Student: What surface does this minibinder cover on its target, a PTS EIIB type-3 domain-containing protein from Lactobacillaceae?

The target sequence is: MLFYKYQLSTGDAIMKNVLLVCGQGISSQLFLGEAKRTAETQRVPLHFSATSLMEVTPELLAEQDLVLLAPQVAYQAKMRAKIGDQVQTAPIPNDIYGWLNSQALVKYACHQLNFAPAAVTVAY

The starting binder is: DDDDDDDEELYEKIMKQLEQFSSEFRKLYKSLKGDERKSRRAEVSLKDFDELIDQAIELRESDDEEEREDFLALYRVAKTFYIFFKKLVSQ

Backbone model:
Amino acid sequence: MLFYKYQLSTGDAIMKNVLLVCGQGISSQLFLGEAKRTAETQRVPLHFSATSLMEVTPELLAEQDLVLLAPQVAYQAKMRAKIGDQVQTAPIPNDIYGWLNSQALVKYACHQLNFAPAAVTVAY
Amino acid sequence: DDDDDDDEELYEKIMKQLEQFSSEFRKLYKSLKGDERKSRRAEVSLKDFDELIDQAIELRESDDEEEREDFLALYRVAKTFYIFFKKLVSQ
Repeated sequence: MLFYKYQLSTGDAIMKNVLLVCGQGISSQLFLGEAKRTAETQRVPLHFSATSLMEVTPELLAEQDLVLLAPQVAYQAKMRAKIGDQVQTAPIPNDIYGWLNSQALVKYACHQLNFAPAAVTVAY
Repeated sequence: DDDDDDDEELYEKIMKQLEQFSSEFRKLYKSLKGDERKSRRAEVSLKDFDELIDQAIELRESDDEEEREDFLALYRVAKTFYIFFKKLVSQ
């Protein structure tokens, strides 16, 4: 039995919106699905979505807490800086993306957002 | 000296390397016949790599110097994808 009170948060744990900005390939949809399942399984309050760079708008970025750029997008310095001016933005490490490592992706997102999903402190 | 001919030769070498990576990707992908999990994962990587090739062509033709620096950065990404793909195939 775990002594952690995972449910002692407000019950309305603040969901953080994480947008994956990818190229037009299929990998973004597969990675998105696995990332969503991983966040649910690990009870991490992250809401993942994905879009292509061409579909990014200021209105979409305004809804996000974090934007993660796939390597096919992250290399574009001008566009990366433009997005970064509006919202916290980080490149997905090449090894995380190359293996589609959804567990590492979730941990990376939490690190960028400054909270630890695996550490739930029981207040006693 | 300090002329653009050396840069153009470098860019041509890079494009030839990317074409060789693409050819090797397809050969390695075919070698995964019968391994359904690796084949599905490899197909995703192949499609991502094809996208990078299209972007490389567009960047190579650009007059914008910042987009040419992006071309070199793209090459590094493509090389990384190729390295991971080879590891996937060789287990």

Tutor: It covers a patch of target loops and neighboring helices, using its own second and third helices. Every structure and binding outcome here is computed, and none is measured.

Student: Each step modifies the working design, the best binder so far. What happens with the swaps K47F and E51L?

Tutor: Predicted binding is much weaker. On binder helix 2, K47 originally rests against target I26, and E51 against target G23. With both charged side chains made hydrophobic, the model cannot place the binder reliably, and neither swap can be singled out.

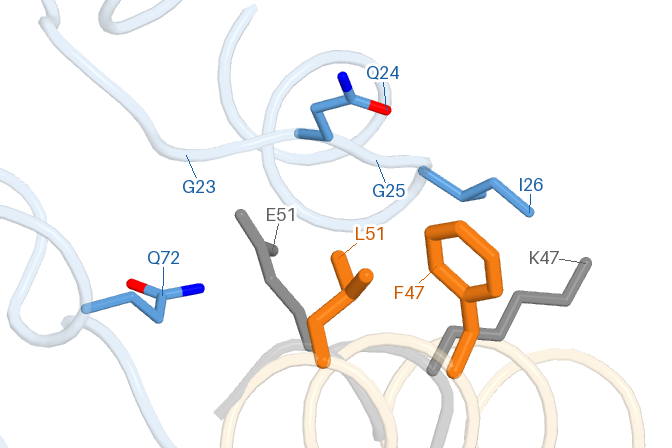
Binder swaps K47F and E51L, with old side chains in gray, new ones in orange, and target G23, Q24, G25, I26 and Q72 in blue. In every panel, a dashed line is a polar contact in that particular model; the description keeps to bonds found in a majority of the models.

Student: What about Q55F with K87A?

Tutor: That pair is predicted to destabilize the complex greatly. Q55 on helix 2 starts out hydrogen-bonded to target Y75, while K87 on helix 3 lies against target W99. Phenylalanine cannot keep that bond and alanine has little reach, but there is no dependable binding arrangement to inspect.

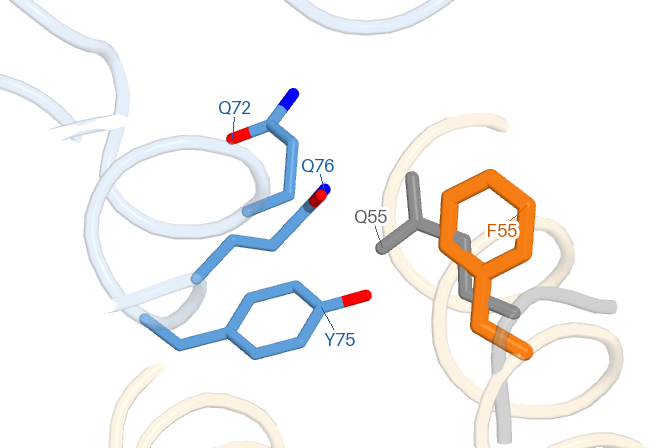
Binder swap Q55F beside target Q72, Y75 and Q76.

Student: And E51G with L88V?

Tutor: This is a poorer predicted binder. V88 on helix 3 meets target W99 more fully than leucine does, but G51 gives up the contact with target G23. Binder R41 also leaves target L100, and binder D48 loses its hydrogen bond to target Y97. Glycine may loosen helix 2, though the swaps are not separated.

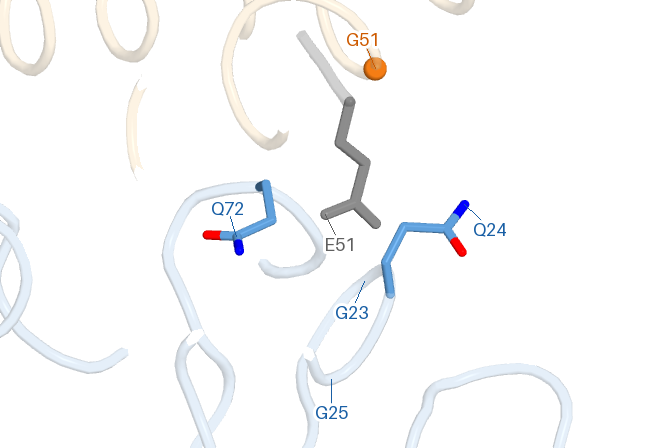
Binder swap E51G near target G23, Q24, G25 and Q72.

Student: How does Q55K fare alone?

Tutor: It is predicted to diminish binding. Lysine still leans on target Y75 but lacks glutamine's hydrogen bond to it, suggesting that a long polar side chain is not enough without suitable bonding geometry.

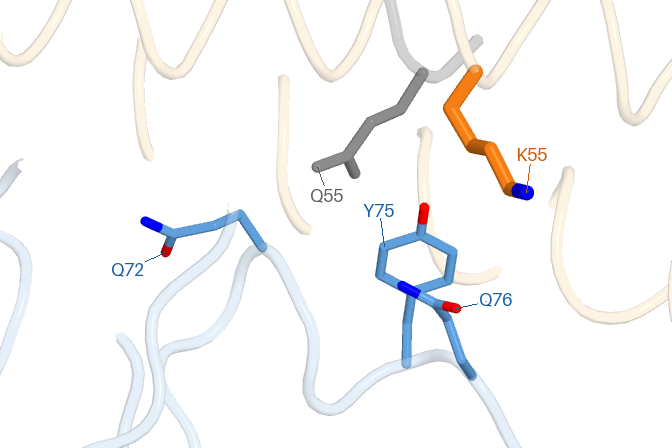
Binder swap Q55K with target Q72, Y75 and Q76.

Student: What do L74Y and F84S do?

Tutor: They make predicted binding far weaker. On helix 3, L74 normally touches target Y75, and F84 covers target D95, G98 and W99. The variant has no trustworthy placement. Tyrosine might crowd one site, or serine might leave the other uncovered.

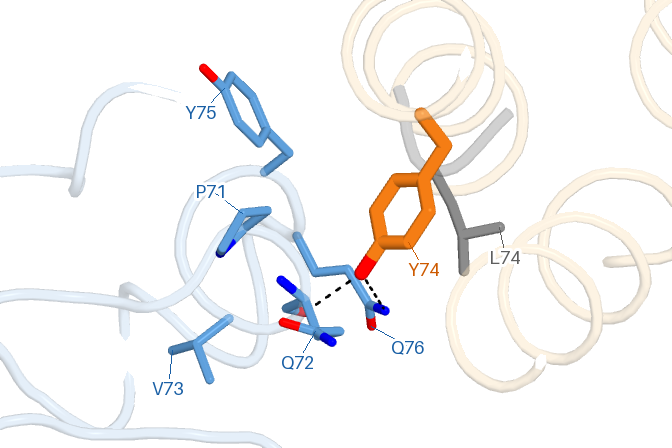
Binder swap L74Y among target P71, Q72, V73, Y75 and Q76.

Student: What about S45L with F84I?

Tutor: This step is predicted to boost binding, and both swaps enter the working design. On helix 2, S45 has no consistent partner, whereas L45 grazes target G98. I84 keeps target G98 and W99 but lets go of D95. Binder E51 gains contact with target Q72, binder Q55 bonds to that residue's backbone, and binder F81 reaches target G98, although binder D48 loses its bond to target Y97. The helices may settle more snugly, but neither swap earns the credit alone.

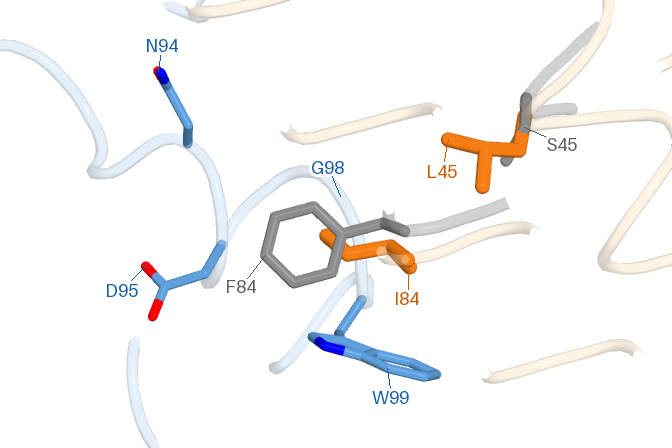
Binder swaps S45L and F84I near target N94, D95, G98 and W99.

Student: What follows from D70W?

Tutor: Predicted binding is weaker. D70 on helix 3 touches target Y75 and Q76 and hydrogen-bonds to the backbone of target A77. Tryptophan instead lies against target A74, Y75 and M79. New contacts appear, including a salt bridge from binder E58 to target R80, but binder Q55 loses hold of target Y75. The gains apparently fail to repay the lost hydrogen bonds.

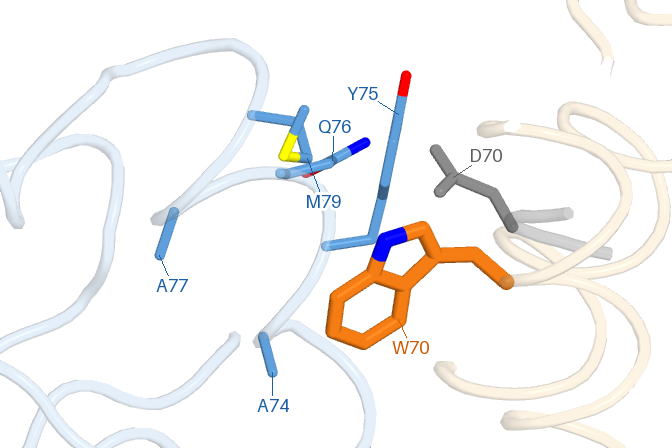
Binder swap D70W beside target A74, Y75, Q76, A77 and M79.

Student: And D70L at the same position?

Tutor: It gives a much poorer predicted binder. Leucine retains contact with target Y75 and Q76 but cannot bond to the A77 backbone, and binder E51 and Q55 lose their links to target Q72. Aspartate's polar tip seems to offer something that hydrophobic bulk does not.

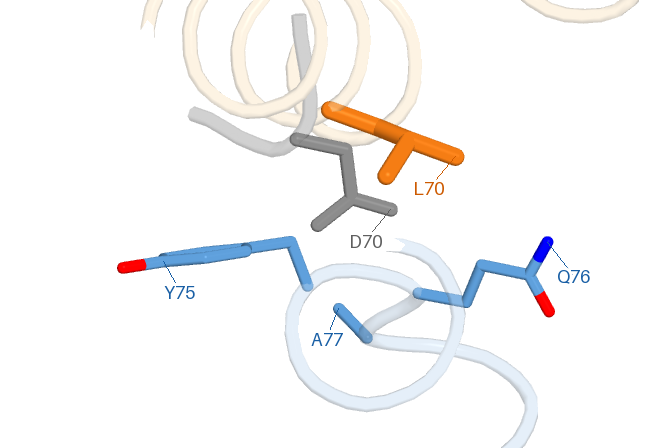
Binder swap D70L with target Y75, Q76 and A77.

Student: What does E66Y do?

Tutor: Predicted binding is essentially unchanged, so the working design keeps E66. This helix 3 position trades target K78 for A77, while binder D64 picks up target K78. The exchanges may simply balance.

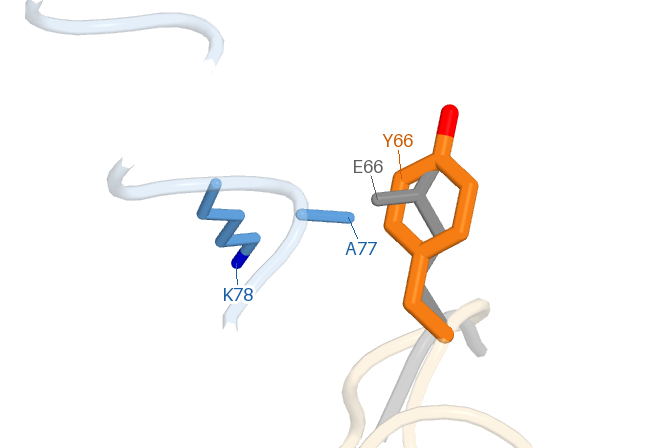
Binder swap E66Y near target A77 and K78.

Student: How about L52V?

Tutor: It is predicted to stabilize the complex and joins the working design. Both side chains, on helix 2, sit against target Q72. Binder T80 gains contact with target D95, while binder Q55 loses its hydrogen bond to target Y75. The smaller valine may let its neighbors fit better, but the contacts do not clearly explain the gain.

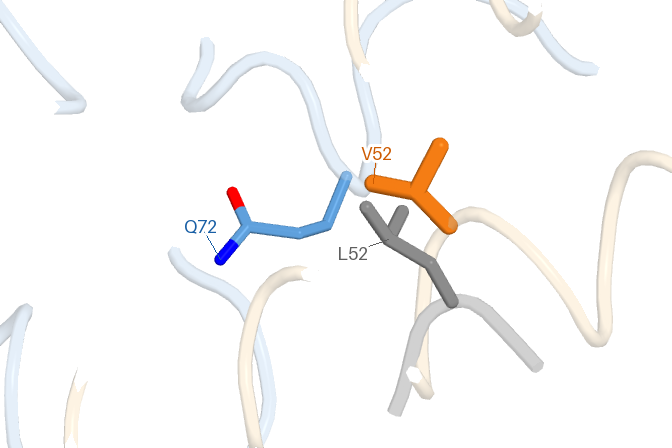
Binder swap L52V beside target Q72.

Student: What happens with Q55F and R76D?

Tutor: Together they are predicted to diminish binding sharply. In the working design, Q55 now hydrogen-bonds to target Q76 and the backbone of target Q72. Phenylalanine touches target Q72 and Y75 but makes neither bond. Position 76 on binder helix 3 only brushes target N94 with either side chain, though reversing its charge could still matter.

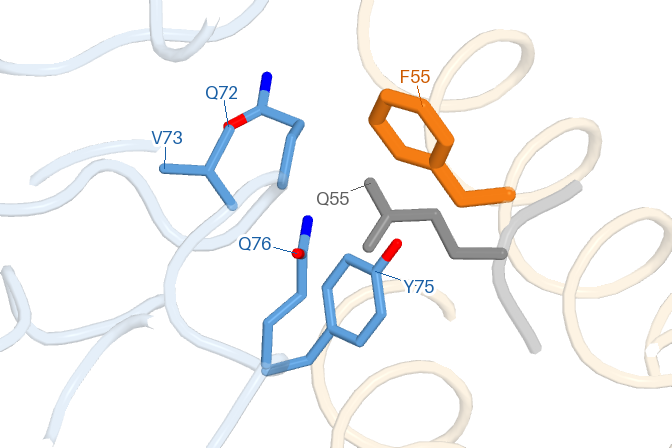
Binder swap Q55F among target Q72, V73, Y75 and Q76.

Student: And D70F with L88F?

Tutor: The result is a poorer predicted binder. D70 now forms a salt bridge with target R80, which phenylalanine forfeits while staying against target Y75. Binder position 88 hardly reaches target W99 before or after. Losing the charge pair is a plausible cause, although contacts also shift elsewhere, with binder F81 leaving target P71.

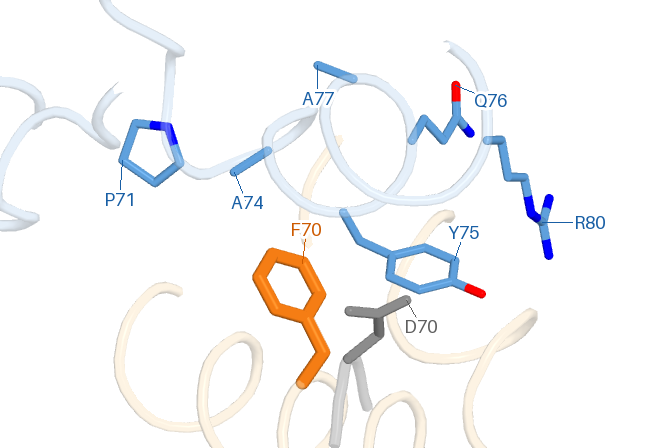
Binder swap D70F near target P71, A74, Y75, Q76, A77 and R80.

Student: What is the effect of E51D?

Tutor: Predicted binding weakens. Glutamate contacts target G23, Q24 and Q72 and hydrogen-bonds to the Q24 backbone. Aspartate keeps only target Q72. It has the same charge but is one carbon shorter, so reach appears to matter at this loop.

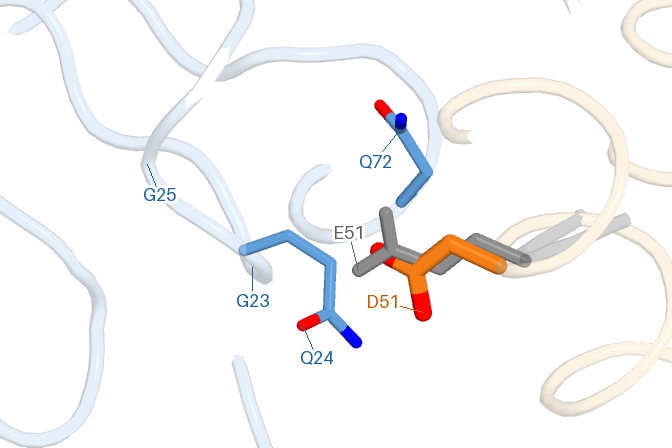
Binder swap E51D with target G23, Q24, G25 and Q72.

Student: How does F81W fare?

Tutor: It is predicted to destabilize the complex severely. F81 on helix 3 nestles against target P71, Y97 and G98. With tryptophan, the model finds no convincing way to seat the binder, perhaps because the double ring is too large for that space.

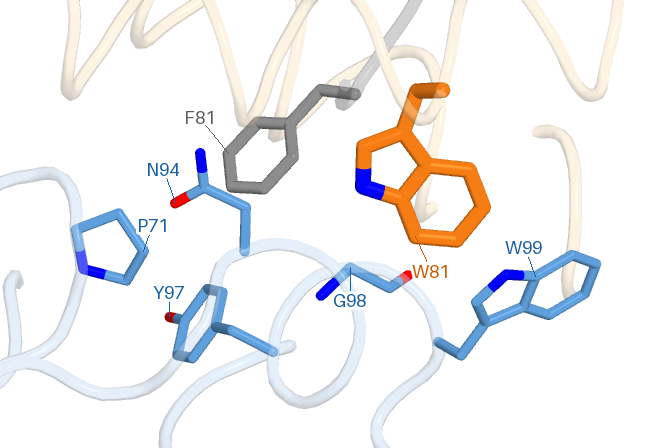
Binder swap F81W among target P71, N94, Y97, G98 and W99.

Student: What about Q55F by itself?

Tutor: Predicted binding is far weaker. Ring contacts with target Q72 and Y75 again replace the hydrogen bonds to target Q72 and Q76, and binder T80 loses target D95. This step shows that Q55F is enough for a large predicted loss without R76D, probably because the site favors glutamine's amide, which can both donate and accept hydrogen bonds.

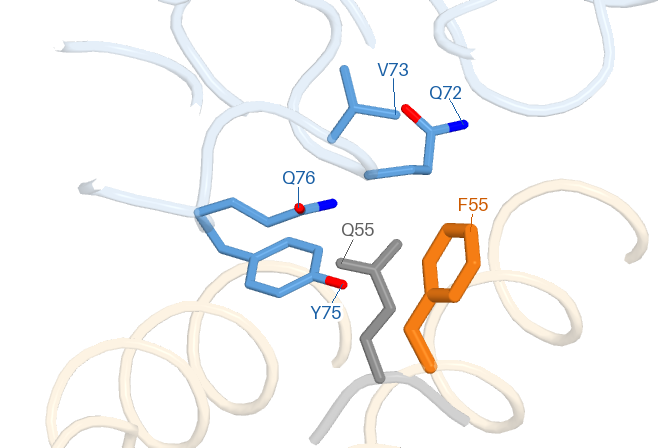
Binder swap Q55F beside target Q72, V73, Y75 and Q76.

Student: And V52K with Q55A?

Tutor: That makes a much poorer predicted binder. Lysine only skims target Q72, where valine sits firmly. Alanine loses both of glutamine's hydrogen bonds and scarcely meets target Y75. Binder E51 also leaves target Q72, so weakened contact around that residue may outweigh gains such as binder L59 reaching target Y75. Each swap's share is unknown.

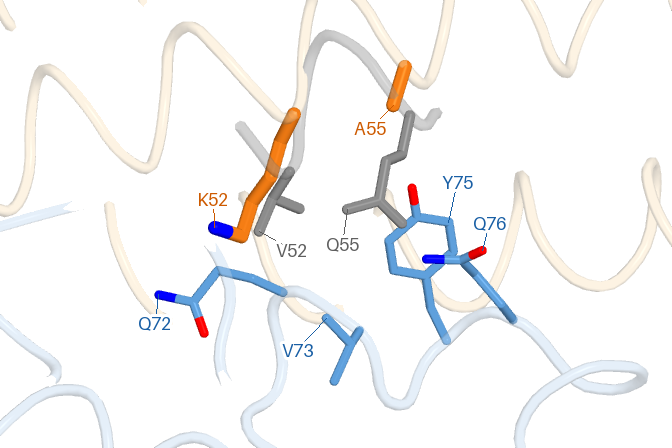
Binder swaps V52K and Q55A near target Q72, V73, Y75 and Q76.

Student: What does F81L do?

Tutor: It is predicted to diminish binding greatly. Leucine loses the ring's contacts with target P71 and Y97 and only just reaches G98. Binder D48 and Q55 also lose hydrogen bonds to target Q72. Since both a larger and a smaller hydrophobic side chain fare badly, phenylalanine's size and flat shape seem to matter.

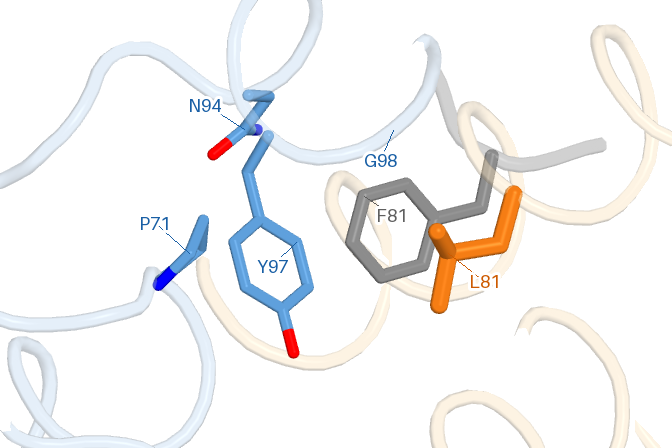
Binder swap F81L with target P71, N94, Y97 and G98.

Student: Which design comes out best overall?

Tutor: The one carrying S45L, L52V and F84I. Its predicted binding is much stronger than the starting binder's, and its interface is modelled with confidence.

Its sequence is: DDDDDDDEELYEKIMKQLEQFSSEFRKLYKSLKGDERKSRRAEVLLKDFDEVIDQAIELRESDDEEEREDFLALYRVAKTFYIIFKKLVSQ

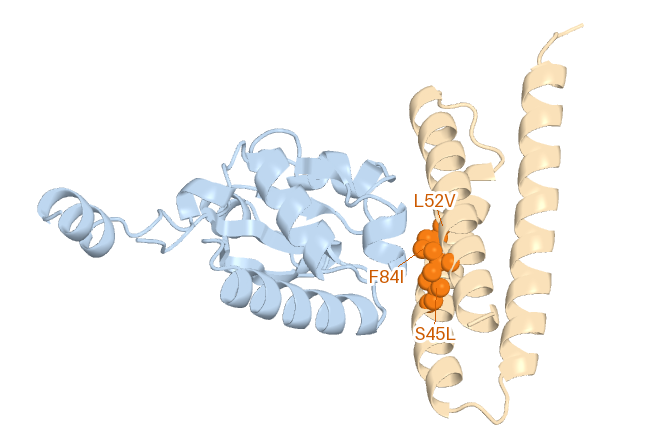
The whole final complex, with the target in pale blue, the binder in pale orange, and the side chains from S45L, L52V and F84I as orange spheres.

Student: So what does this target want from a binder?

Tutor: On binder helix 2, the predictions favor polar side chains that reach specific partners. E51 bonds to the backbone of target Q24, Q55 to target Q72 and Q76, and D48 to target S27 and Q72, with a compact V52 alongside. Binder R41 bonds to the backbone of target G98, and binder V44 covers target I26, S27 and L30. Binder R41, V44 and D48 are never swapped, so their importance rests on contacts alone.

On binder helix 3, they favor closely fitted hydrophobic groups: phenylalanine at 81 against target P71, Y97 and G98, and isoleucine at 84 against target G98 and W99, the latter supported only in combination with binder L45. Binder L74 and V77 lie against target Y75, and an aspartate at binder position 70 pairs with target R80.

The predictions argue against replacing binder Q55 with a ring or a lysine, shortening E51, making D70 hydrophobic, or resizing F81. They favor modest adjustments of hydrophobic shape that leave those polar side chains in place.